# Designing a minibinder for an archaeal PPM-type phosphatase domain-containing protein

Target sequence: MRPAGSKAKATWPPAKAAARYTPKSNTPSSQTSNTLVLSRWEQRSIRSLLAPRIVSYGASIKGEEHKENEDTILVEDKLGLYAVADGVTMPYGGGPASRLAISSLRSLFKGDLAETIPQVNRTVLEEKKKSPGIGSSTLTAAQVTDGSVRIAHAGDSSAFLIRENAMILKTASQNREGFLTNTIGEYFEGATLYNKEMKSGDYLILATDGVTAVLNDDEIADIVTRQKEPKKIVEYSLREIGRRPRQYRDDRSMVVVGI

Starting minibinder: NPAYERLDKRLRKFRKALDRAIDKGGDALAELRKPLKDLKKDLDALFAETDEADIEDMWEFRALNERLNRLIMAYFKAKDALEAAQ

In silico complex, binder last:
């Protein structure tokens, strides 16, 4: 099996305004489990970040039909780096793949998602050669820098940018007739790149389909508008999904970043 | 599993029929819509059967799923080629 081929270096689409990089202070912890991992103390530390302030929160809950949570999230305020990865349940090995995709992203990131994501894919492919227990995963990653957000997207997880109750960016799902057509570790066609100006009062939302299959775009925008605080947005959204009568509930993960 | 081999053969035959139909145009291309739809139906059934399989050897299970994935991609390539020809 030939690994994913080399491709021409991807370039970011133009943003409306030139972004100026400003290093961030203090990092919240990453979350990769089916429970909320940030302690009360850590959450308060996140909220004391320097101006301009970035406030973020992420959580992931295991679906009832899975033995383990196959979603993995990343929250790294120091790097302005955020991600969700949805491990592909069929055939298996989604959990290991999503964890490897996120850990590889975290370790390989040097400031450019467009160059990093192909490296993440190659790392997963190399590990699949060694272990039959590693499958594939979606990956939606975002980098927040001075005045902009850049998104690298593979699969059917979602990124949204919400400004003043309006959804001004939504990533396109890469699912055709029930099949994922662009995933880390299999069918990788290169990350789809988005670049957008990000202003004070904007919210970046990353979510796996366990969230977006239950909450539609308007519901997500309404929750953001009413709750405002990233922690409350995430907790309300995941609680609402758990409350609704459904045939089953998938692994569900959400990361919210406010500036 | 012989279902994988049968479906692979059908996809290869479909691509050959598409190449001939591209040369002929019109009605020949339209006649391929139902065979493509039937291929999708059978691919969905094979996907479901593979998902339900109780295979204990992880390398064997992975090999079967890689075969399934190749069939899925071959189907989408065939669909794209038919749509582009119309």
């Amino acid at each position: 099996m030939r690994p994913a081929g080399s491709k021409a270096k991807a370039t970011w689409p133009p943003a409306k305004a030139a972004a100026r990089y400003t290093p961030k202070s203090n990092t919240p912890s990453s979350q990769t489990s089916n429970t909320l991992v940030l302690s009360r103390w850590e959450q308060r530390s996140i909220r004391s970040l320097l101006a301009p302030r970035i406030v973020s929160y992420g959580a992931s809950i295991k679906g009832e039909e899975h033995k383990e949570n196959e979603d993995t999230i990343l929250v790294e305020d120091k790097l302005g780096l955020y991600a969700v990865a949805d491990g592909v349940t069929m055939p298996y090995g989604g959990g290991p793949a999503s964890r490897l995709a996120i850990s590889s992203l975290r370790s390989l990131f040097k400031g450019d998602l467009a160059e990093t994501i192909p490296q993440v894919n190659r790392t997963v492919l190399e590990e699949k050669k060694k272990s039959p227990g590693i499958g594939s995963s979606t990956l939606t990653a975002a980098q927040v820098t001075d005045g902009s957000v850049r998104i690298a997207h593979a699969g059917d997880s979602s990124a949204f940018l919400i400004r003043e109750n309006a959804m001004i960016l939504k990533t396109a799902s890469q699912n055709r007739e029930g099949f994922l057509t662009n995933t880390i570790g299999e069918y990788f066609e290169g990350a789809t790149l988005y670049n957008k100006e990000m202003k004070s009062g904007d919210y970046l939302i990353l979510a796996t389909d366990g969230v977006t299959a239950v909450l539609n775009d308007d519901e997500i925008a309404d929750i953001v508008t009413r709750q405002k605080e990233p922690k409350k947005i995430v907790e309300y959204s995941l609680r609402e999904i758990g409350r609704r009568p459904r045939q089953y509930r998938d692994d569900r993960s959400m990361v919210v970043v406010g500036i | 599993n012989p279902a994988y081999e049968r479906l692979d053969k059908r996809l290869r035959k479909f691509r050959k029929a598409l190449d001939r139909a591209i040369d002929k145009g019109g009605d020949a291309l339209a006649e391929l819509r139902k065979p493509l739809k039937d291929l999708k139906k059978d691919l969905d059934a094979l996907f479901a059967e593979t998902d339900e399989a109780d295979i204990e050897d992880m390398w064997e299970f992975r090999a079967l799923n890689e075969r399934l994935n190749r069939l899925i991609m071959a189907y989408f390539k065939a669909k794209d080629a038919l749509e582009a020809a119309q």

All structures and outcomes here are computed predictions, and none has been tested by experiment.

## Design 1: Phe47His/Phe76Asp

Problem: The binder's Phe47, in helix 2, packs against target Met90 and Phe179. Its Phe76, in helix 3, lies against target Arg176, Glu177, Phe179 and Thr181. What follows from Phe47His/Phe76Asp?

Solution: The modelled interface deteriorates, and no reliable pose emerges. Both edits replace a broad nonpolar ring with something more polar, so either could weaken the packing.

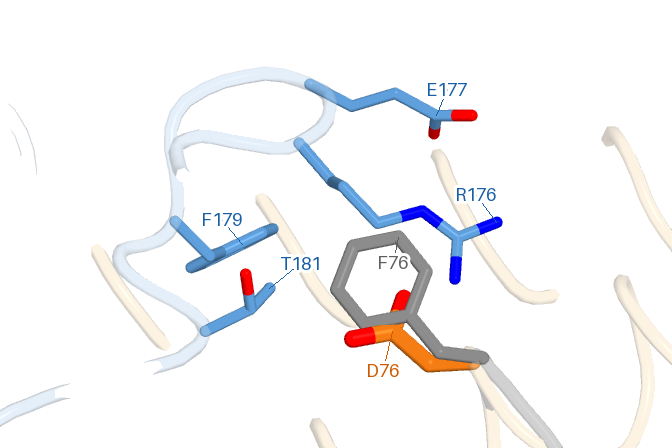
Phe76Asp, overlaid on the earlier pose near Arg176, Glu177, Phe179 and Thr181, with the old side chain gray, the new one orange and target residues blue. These views use one predicted model apiece and draw its polar contacts as dashes; a bond that most other predictions lack is treated as absent in the text.

## Design 2: Met58Ala/Phe61His

Problem: In helix 3, Met58 touches target Tyr92 and Pro132 and forms a backbone hydrogen bond to Tyr92. Phe61 rests on target Pro91 and Tyr92. How does Met58Ala/Phe61His fare?

Solution: The modelled interface holds about steady, so the starting design remains the running best. Ala58 keeps only target Pro132, and His61 only Tyr92. Neither original side chain appears essential.

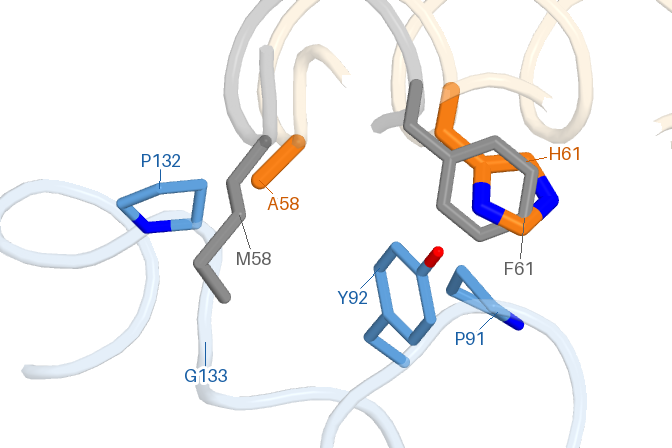
Met58Ala/Phe61His beside target Pro91, Tyr92 and Pro132.

## Design 3: Phe47Ser/Glu66Asn

Problem: Phe47 covers target Met90 and Phe179, while Glu66, in helix 3, has no consistent partner. What does Phe47Ser/Glu66Asn do?

Solution: The modelled interface deteriorates, leaving the binder's placement uncertain. Serine is too small and polar to replace a phenyl ring, which makes position 47 the likelier cause.

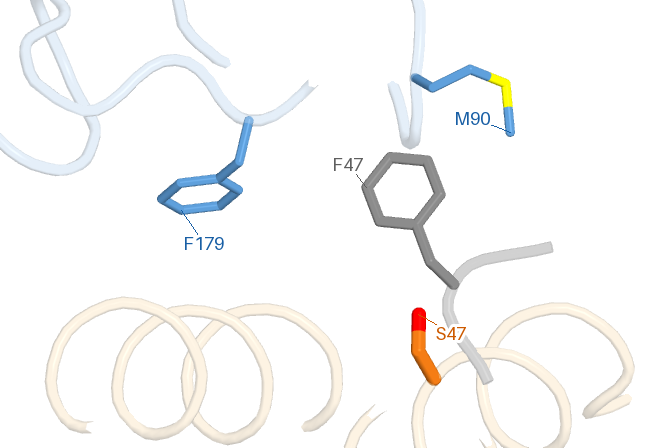
Phe47Ser with target Met90 and Phe179.

## Design 4: Phe61Ala/Met73Gln

Problem: Phe61 meets target Pro91 and Tyr92, and Met73, further along helix 3, meets target Tyr187. What comes of Phe61Ala/Met73Gln?

Solution: The modelled interface improves greatly, making this the running best. Both new residues keep their predecessors' partners, and binder Ile55 gains a backbone hydrogen bond to target Tyr92. Alanine may let the helix settle closer, or glutamine may suit a partly exposed site, but their contributions cannot be separated.

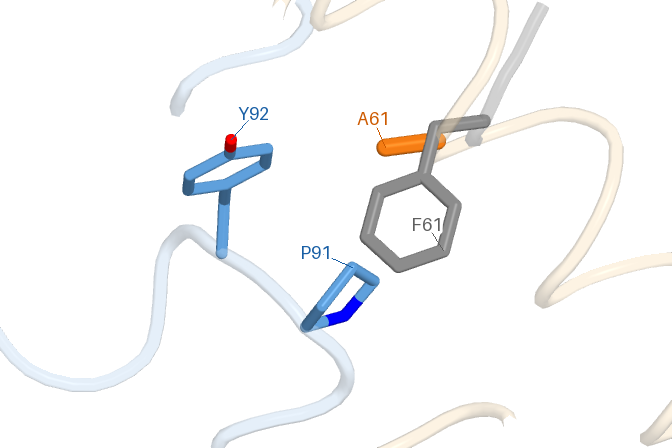
Phe61Ala next to target Pro91 and Tyr92.

## Design 5: Asp44Glu

Problem: Asp44, in helix 2, only grazes target Glu177 and Phe179. What happens when Asp44Glu lengthens it?

Solution: The modelled interface deteriorates. Glu44 packs against target Phe179, but binder Lys40 loses that contact and its hydrogen bond to the Glu177 backbone. Binder Arg62 also comes near the like charge of target Lys128. In this pose, the longer acid may displace a useful neighbor.

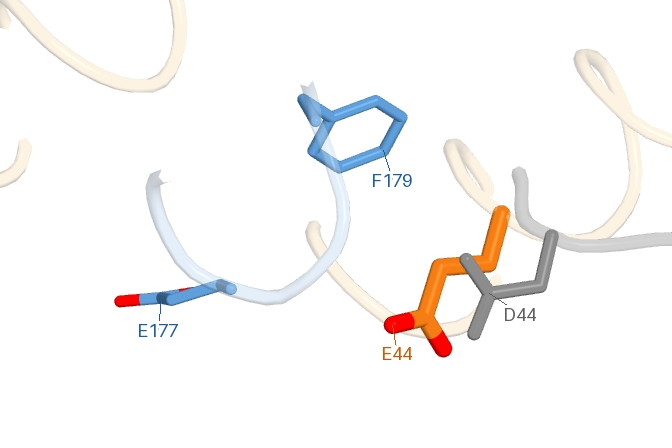
Asp44Glu near target Glu177 and Phe179.

## Design 6: Arg62Leu/Phe76Lys

Problem: Arg62, in helix 3, hydrogen-bonds to the backbone of target Lys128 and Ser131 and leans on Lys128 and Pro132. Phe76 contacts target Arg176, Glu177 and Phe179. What is the effect of Arg62Leu/Phe76Lys?

Solution: The modelled interface deteriorates sharply, with no dependable pose. Leucine's side chain cannot donate hydrogen bonds, and lysine lacks a flat packing surface. Both losses may matter.

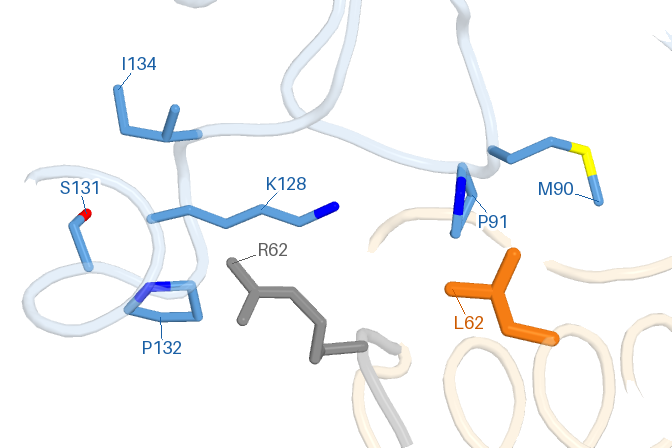
Arg62Leu, overlaid on the earlier pose near target Lys128, Ser131 and Pro132.

## Design 7: Arg10His

Problem: Arg10, in helix 1, makes no lasting contact with the target. Does Arg10His matter?

Solution: The modelled interface improves, and the edit is carried forward. His10 stays away from the target too, but the pose shifts. Binder Arg33 gains a salt bridge to target Glu177 and binder Leu36 reaches Phe179, while Lys40 lets go of Glu177 and Leu43 of Phe179. The effect seems indirect, and the contacts do not reveal how it arises.

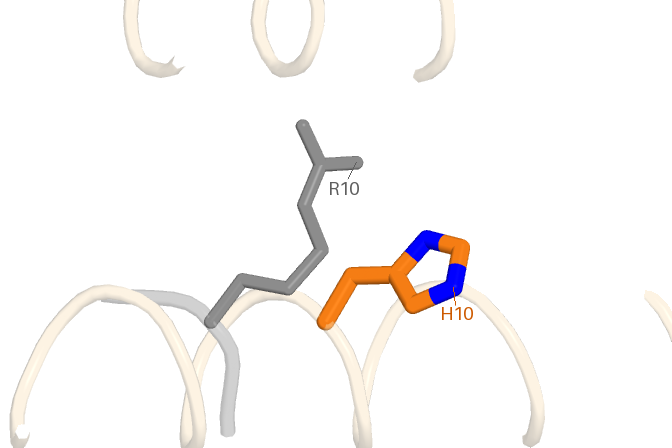
Arg10His, with the old binder overlaid on the new pose and no target residue close enough to draw.

## Design 8: Met58Arg/Trp59Arg

Problem: Met58 lies on target Tyr92 and Pro132, and neighboring Trp59 spans target Lys130, Ser131 and Pro132. How does this patch respond to Met58Arg/Trp59Arg?

Solution: The modelled interface deteriorates severely. Arg58 retains only packing with target Tyr92, Arg59 finds no stable partner, and binder Ala61 loses Tyr92. Added positive charge probably suits this lysine-rich stretch poorly, and both positions stop covering the nonpolar ring of Pro132.

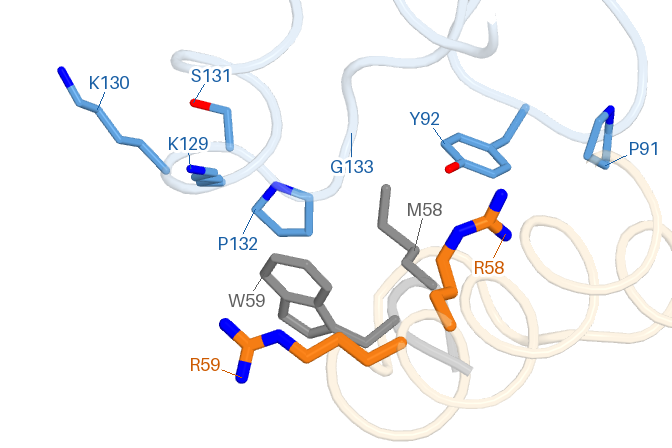
Met58Arg/Trp59Arg by target Tyr92, Lys130, Ser131 and Pro132.

## Design 9: Asp44Glu

Problem: In the running best's shifted pose, Asp44 sits against target Met90. What does Asp44Glu do in this setting?

Solution: The modelled interface is essentially unchanged, and Asp44 stays. Glu44 keeps target Met90, which binder Asn65 also reaches, while Asn69 loses its packing on target Tyr187 and Tyr75 its hydrogen bond to Glu177. The contrast with design 5 suggests that an edit's cost depends on the pose.

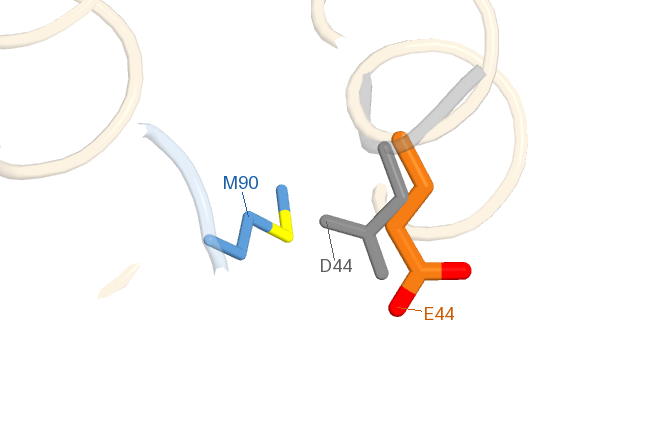
Asp44Glu alongside target Met90.

## Design 10: Leu7Met/Trp59Phe

Problem: Leu7, in helix 1, has no regular target partner, while Trp59 touches target Lys130, Ser131 and Pro132. What results from Leu7Met/Trp59Phe?

Solution: The modelled interface improves, giving a new running best. Met7 remains outside the interface, Phe59 touches only target Pro132, and binder Ala61 loses Tyr92. A smaller aromatic ring seems sufficient against the proline, but the contacts do not explain the gain, which could come from either edit.

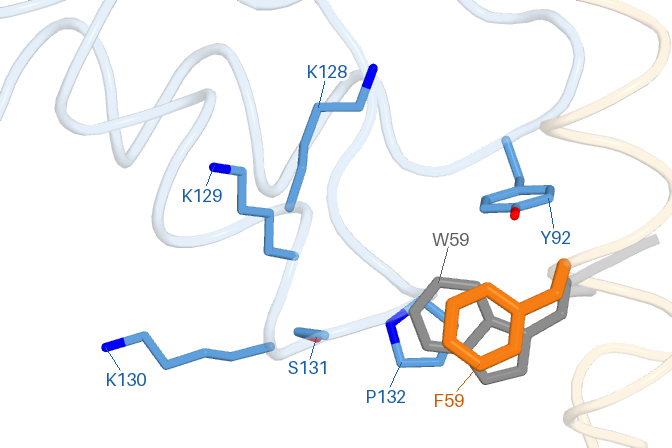
Trp59Phe near target Lys130, Ser131 and Pro132.

## Design 11: Thr50Leu/Phe76Glu

Problem: Thr50, in a binder loop, brushes target Tyr92. Phe76 nestles among target Arg176, Glu177, Phe179 and Thr181. Where does Thr50Leu/Phe76Glu lead?

Solution: The modelled interface deteriorates drastically, and no trustworthy pose is found. Glutamate removes the ring and brings negative charge toward target Glu177. This is the likelier problem, although Leu50 may contribute.

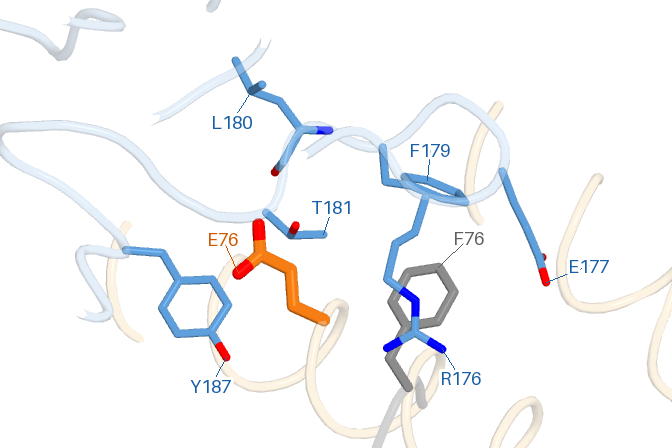
Phe76Glu, overlaid on the earlier pose near target Arg176, Glu177, Phe179 and Thr181.

## Design 12: Glu66Arg/Asn69His

Problem: Binder Glu66 sits near the like charge of target Glu186, which Asn69, in helix 3, packs against and hydrogen-bonds to. What does Glu66Arg/Asn69His bring?

Solution: The modelled interface deteriorates. Arg66 merely skims target Glu186 and Tyr187, His69 moves onto Tyr187, and binder Tyr75 loses its hydrogen bond to Glu177. Reversing the charge yields no salt bridge, and giving up Asn69's hydrogen bond may outweigh any relief from repulsion.

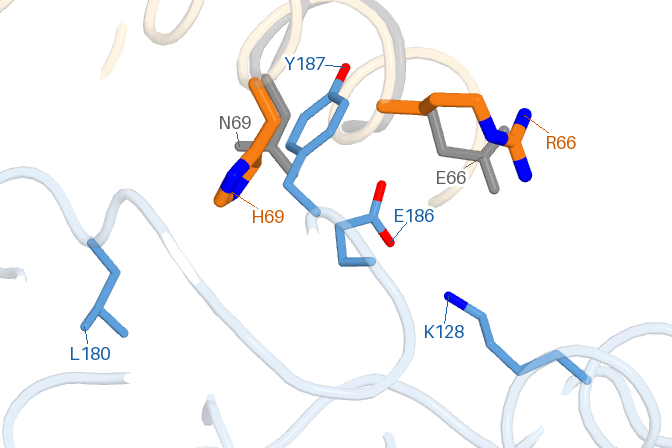
Glu66Arg/Asn69His around target Glu186 and Tyr187.

## Design 13: Asp44Gly/Glu52Met

Problem: Asp44 contacts target Met90, and Glu52, in a binder loop, contacts target Tyr92. How does Asp44Gly/Glu52Met turn out?

Solution: The modelled interface deteriorates markedly. Gly44 hardly reaches target Met90 and Pro91, and Met52 has no steady partner. Binder Phe47 trades Met90 for Tyr92, Met58 loses its backbone hydrogen bond to Tyr92, and Asn69 gains a hydrogen bond to Tyr187. Glycine may loosen helix 2 while both edits thin the packing.

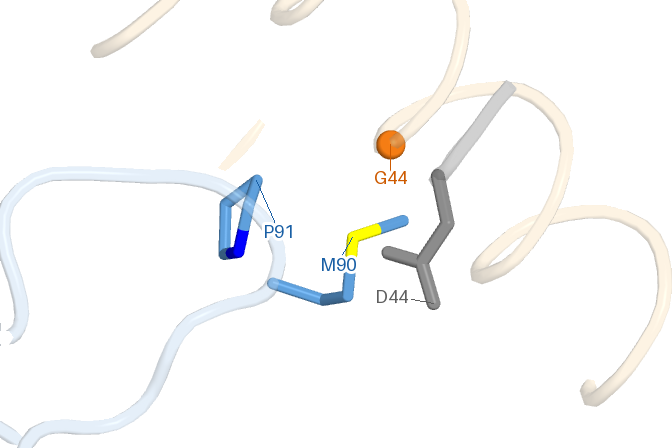
Asp44Gly beside target Met90 and Pro91.

## Design 14: Asn69Gly/Ile72Leu

Problem: Asn69 hydrogen-bonds to target Glu186, and Ile72, a helical turn away, packs against target Phe179. What follows from Asn69Gly/Ile72Leu?

Solution: The modelled interface deteriorates. Leu72 keeps target Phe179, Gly69 makes a backbone hydrogen bond to Tyr187, and binder Asn65 takes over bonding to Glu186. That substitute may be poorer, or glycine may destabilize the helix; a cost from leucine is also possible.

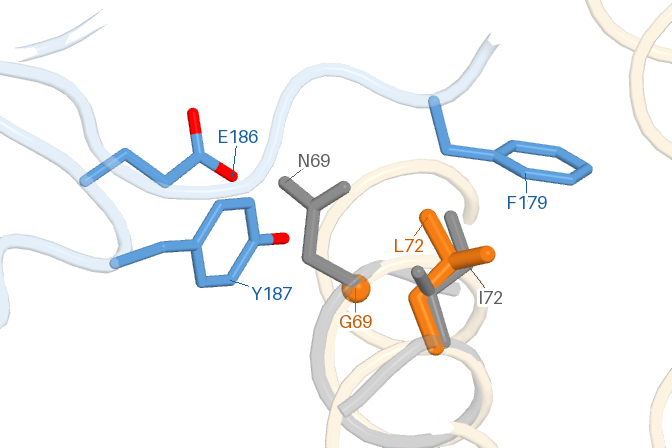
Asn69Gly/Ile72Leu with target Phe179, Glu186 and Tyr187.

## Design 15: Phe47Trp/Tyr75Ile

Problem: Phe47 now rests on target Met90 and Pro91, while Tyr75, in helix 3, hydrogen-bonds to target Glu177. What is the result of Phe47Trp/Tyr75Ile?

Solution: The modelled interface deteriorates substantially. Trp47 adds target Tyr92 and binder Gln73 gains Leu180 and Thr181, but Ile75 makes no steady contact. Binder Arg33 also loses its packing on target Glu177, and Lys37 its hydrogen bond to that residue's backbone. The missing hydroxyl, the bulkier ring or both probably unsettle the hold on Glu177.

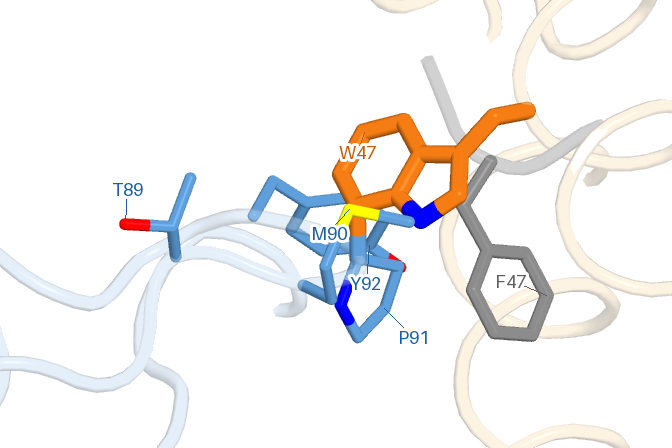
Phe47Trp against target Met90, Pro91 and Tyr92.

## Design 16: Lys37Arg/Phe76Thr

Problem: Lys37, in helix 2, hydrogen-bonds to the backbone of target Glu177 and touches Phe179. Phe76 covers target Arg176, Glu177, Phe179 and Thr181. How does Lys37Arg/Phe76Thr compare?

Solution: The modelled interface deteriorates. Arg37 keeps only target Phe179, and Thr76 only Arg176. Binder Tyr75 still touches Glu177 but loses its hydrogen bond, and binder Glu83 approaches that same acid. Threonine is probably too small to replace the ring, though Arg37 may share the cost.

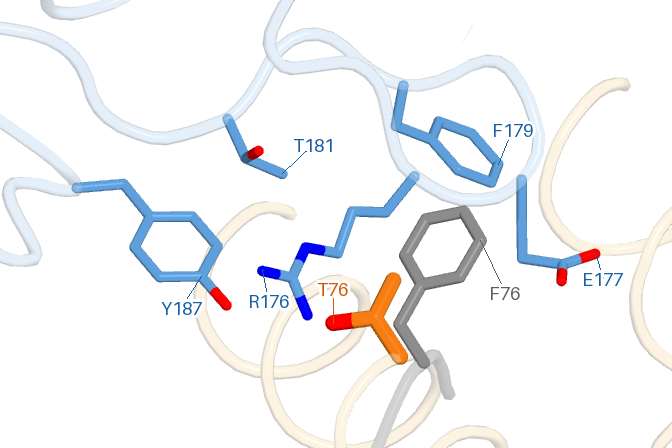
Phe76Thr near target Arg176, Glu177, Phe179 and Thr181.

## Design 17: Phe59Trp/Arg62Asn

Problem: Phe59 sits on target Pro132, while Arg62 packs against target Lys128 and hydrogen-bonds to its backbone. What happens with Phe59Trp/Arg62Asn?

Solution: The modelled interface stays about level, so neither edit is kept. Trp59 again spans target Lys130, Ser131 and Pro132, and Asn62 hydrogen-bonds to the Pro132 backbone. Position 62 may accept different polar side chains that can reach this loop's backbone.

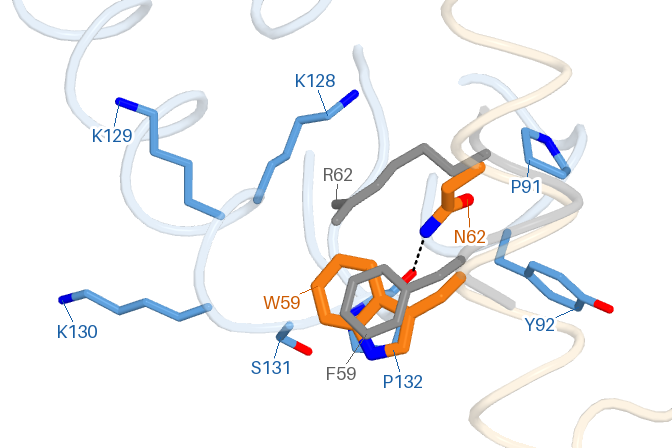
Phe59Trp/Arg62Asn by target Lys128, Lys130, Ser131 and Pro132.

## The final design

Design 10 is the overall best, carrying Leu7Met/Arg10His/Trp59Phe/Phe61Ala/Met73Gln. Its modelled interface is confidently predicted and greatly improved over the start.

Final sequence: NPAYERMDKHLRKFRKALDRAIDKGGDALAELRKPLKDLKKDLDALFAETDEADIEDMFEARALNERLNRLIQAYFKAKDALEAAQ

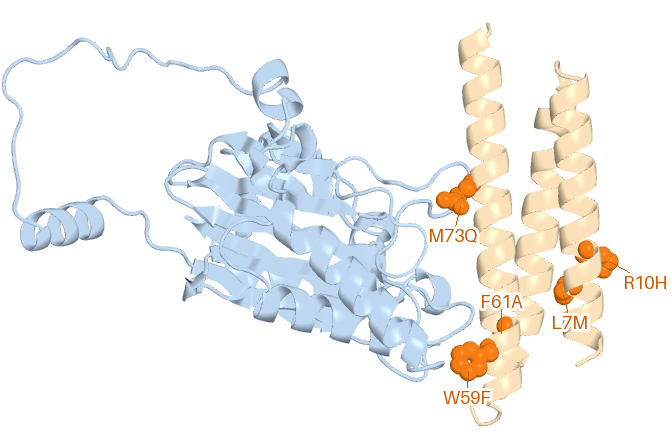
The final complex, with the target pale blue, the binder pale orange and side chains that differ from the start shown as orange spheres.

## What this target wants from a binder

The predictions favor nonpolar packing flanked by polar contacts, although paired edits leave many individual roles inferred. Around target Phe179, they favor binder Phe76, supported by Leu36 and Ile72. Target Glu177 is held by salt bridges from binder Arg33 and Lys79 and hydrogen bonds from Lys37 and Tyr75, while binder Asp80 pairs with target Arg176. Nearby, binder Asn69 bonds to target Glu186, and Gln73 lies on Tyr187.

Across target Met90, Pro91 and Tyr92, the favored binder residues are Phe47, Asp44 and Glu52, with alanine sufficient at 61. By target Pro132, the models prefer an aromatic ring at binder position 59 and a hydrogen-bond donor at 62.

The predictions argue against charged or small residues at binder position 76, replacing Phe47, Asn69 or Tyr75, paired arginines at 58 and 59, and glycine in the contacting helices. Extra contacts alone do not ensure a better modelled interface, and an edit away from the target can still shift the pose.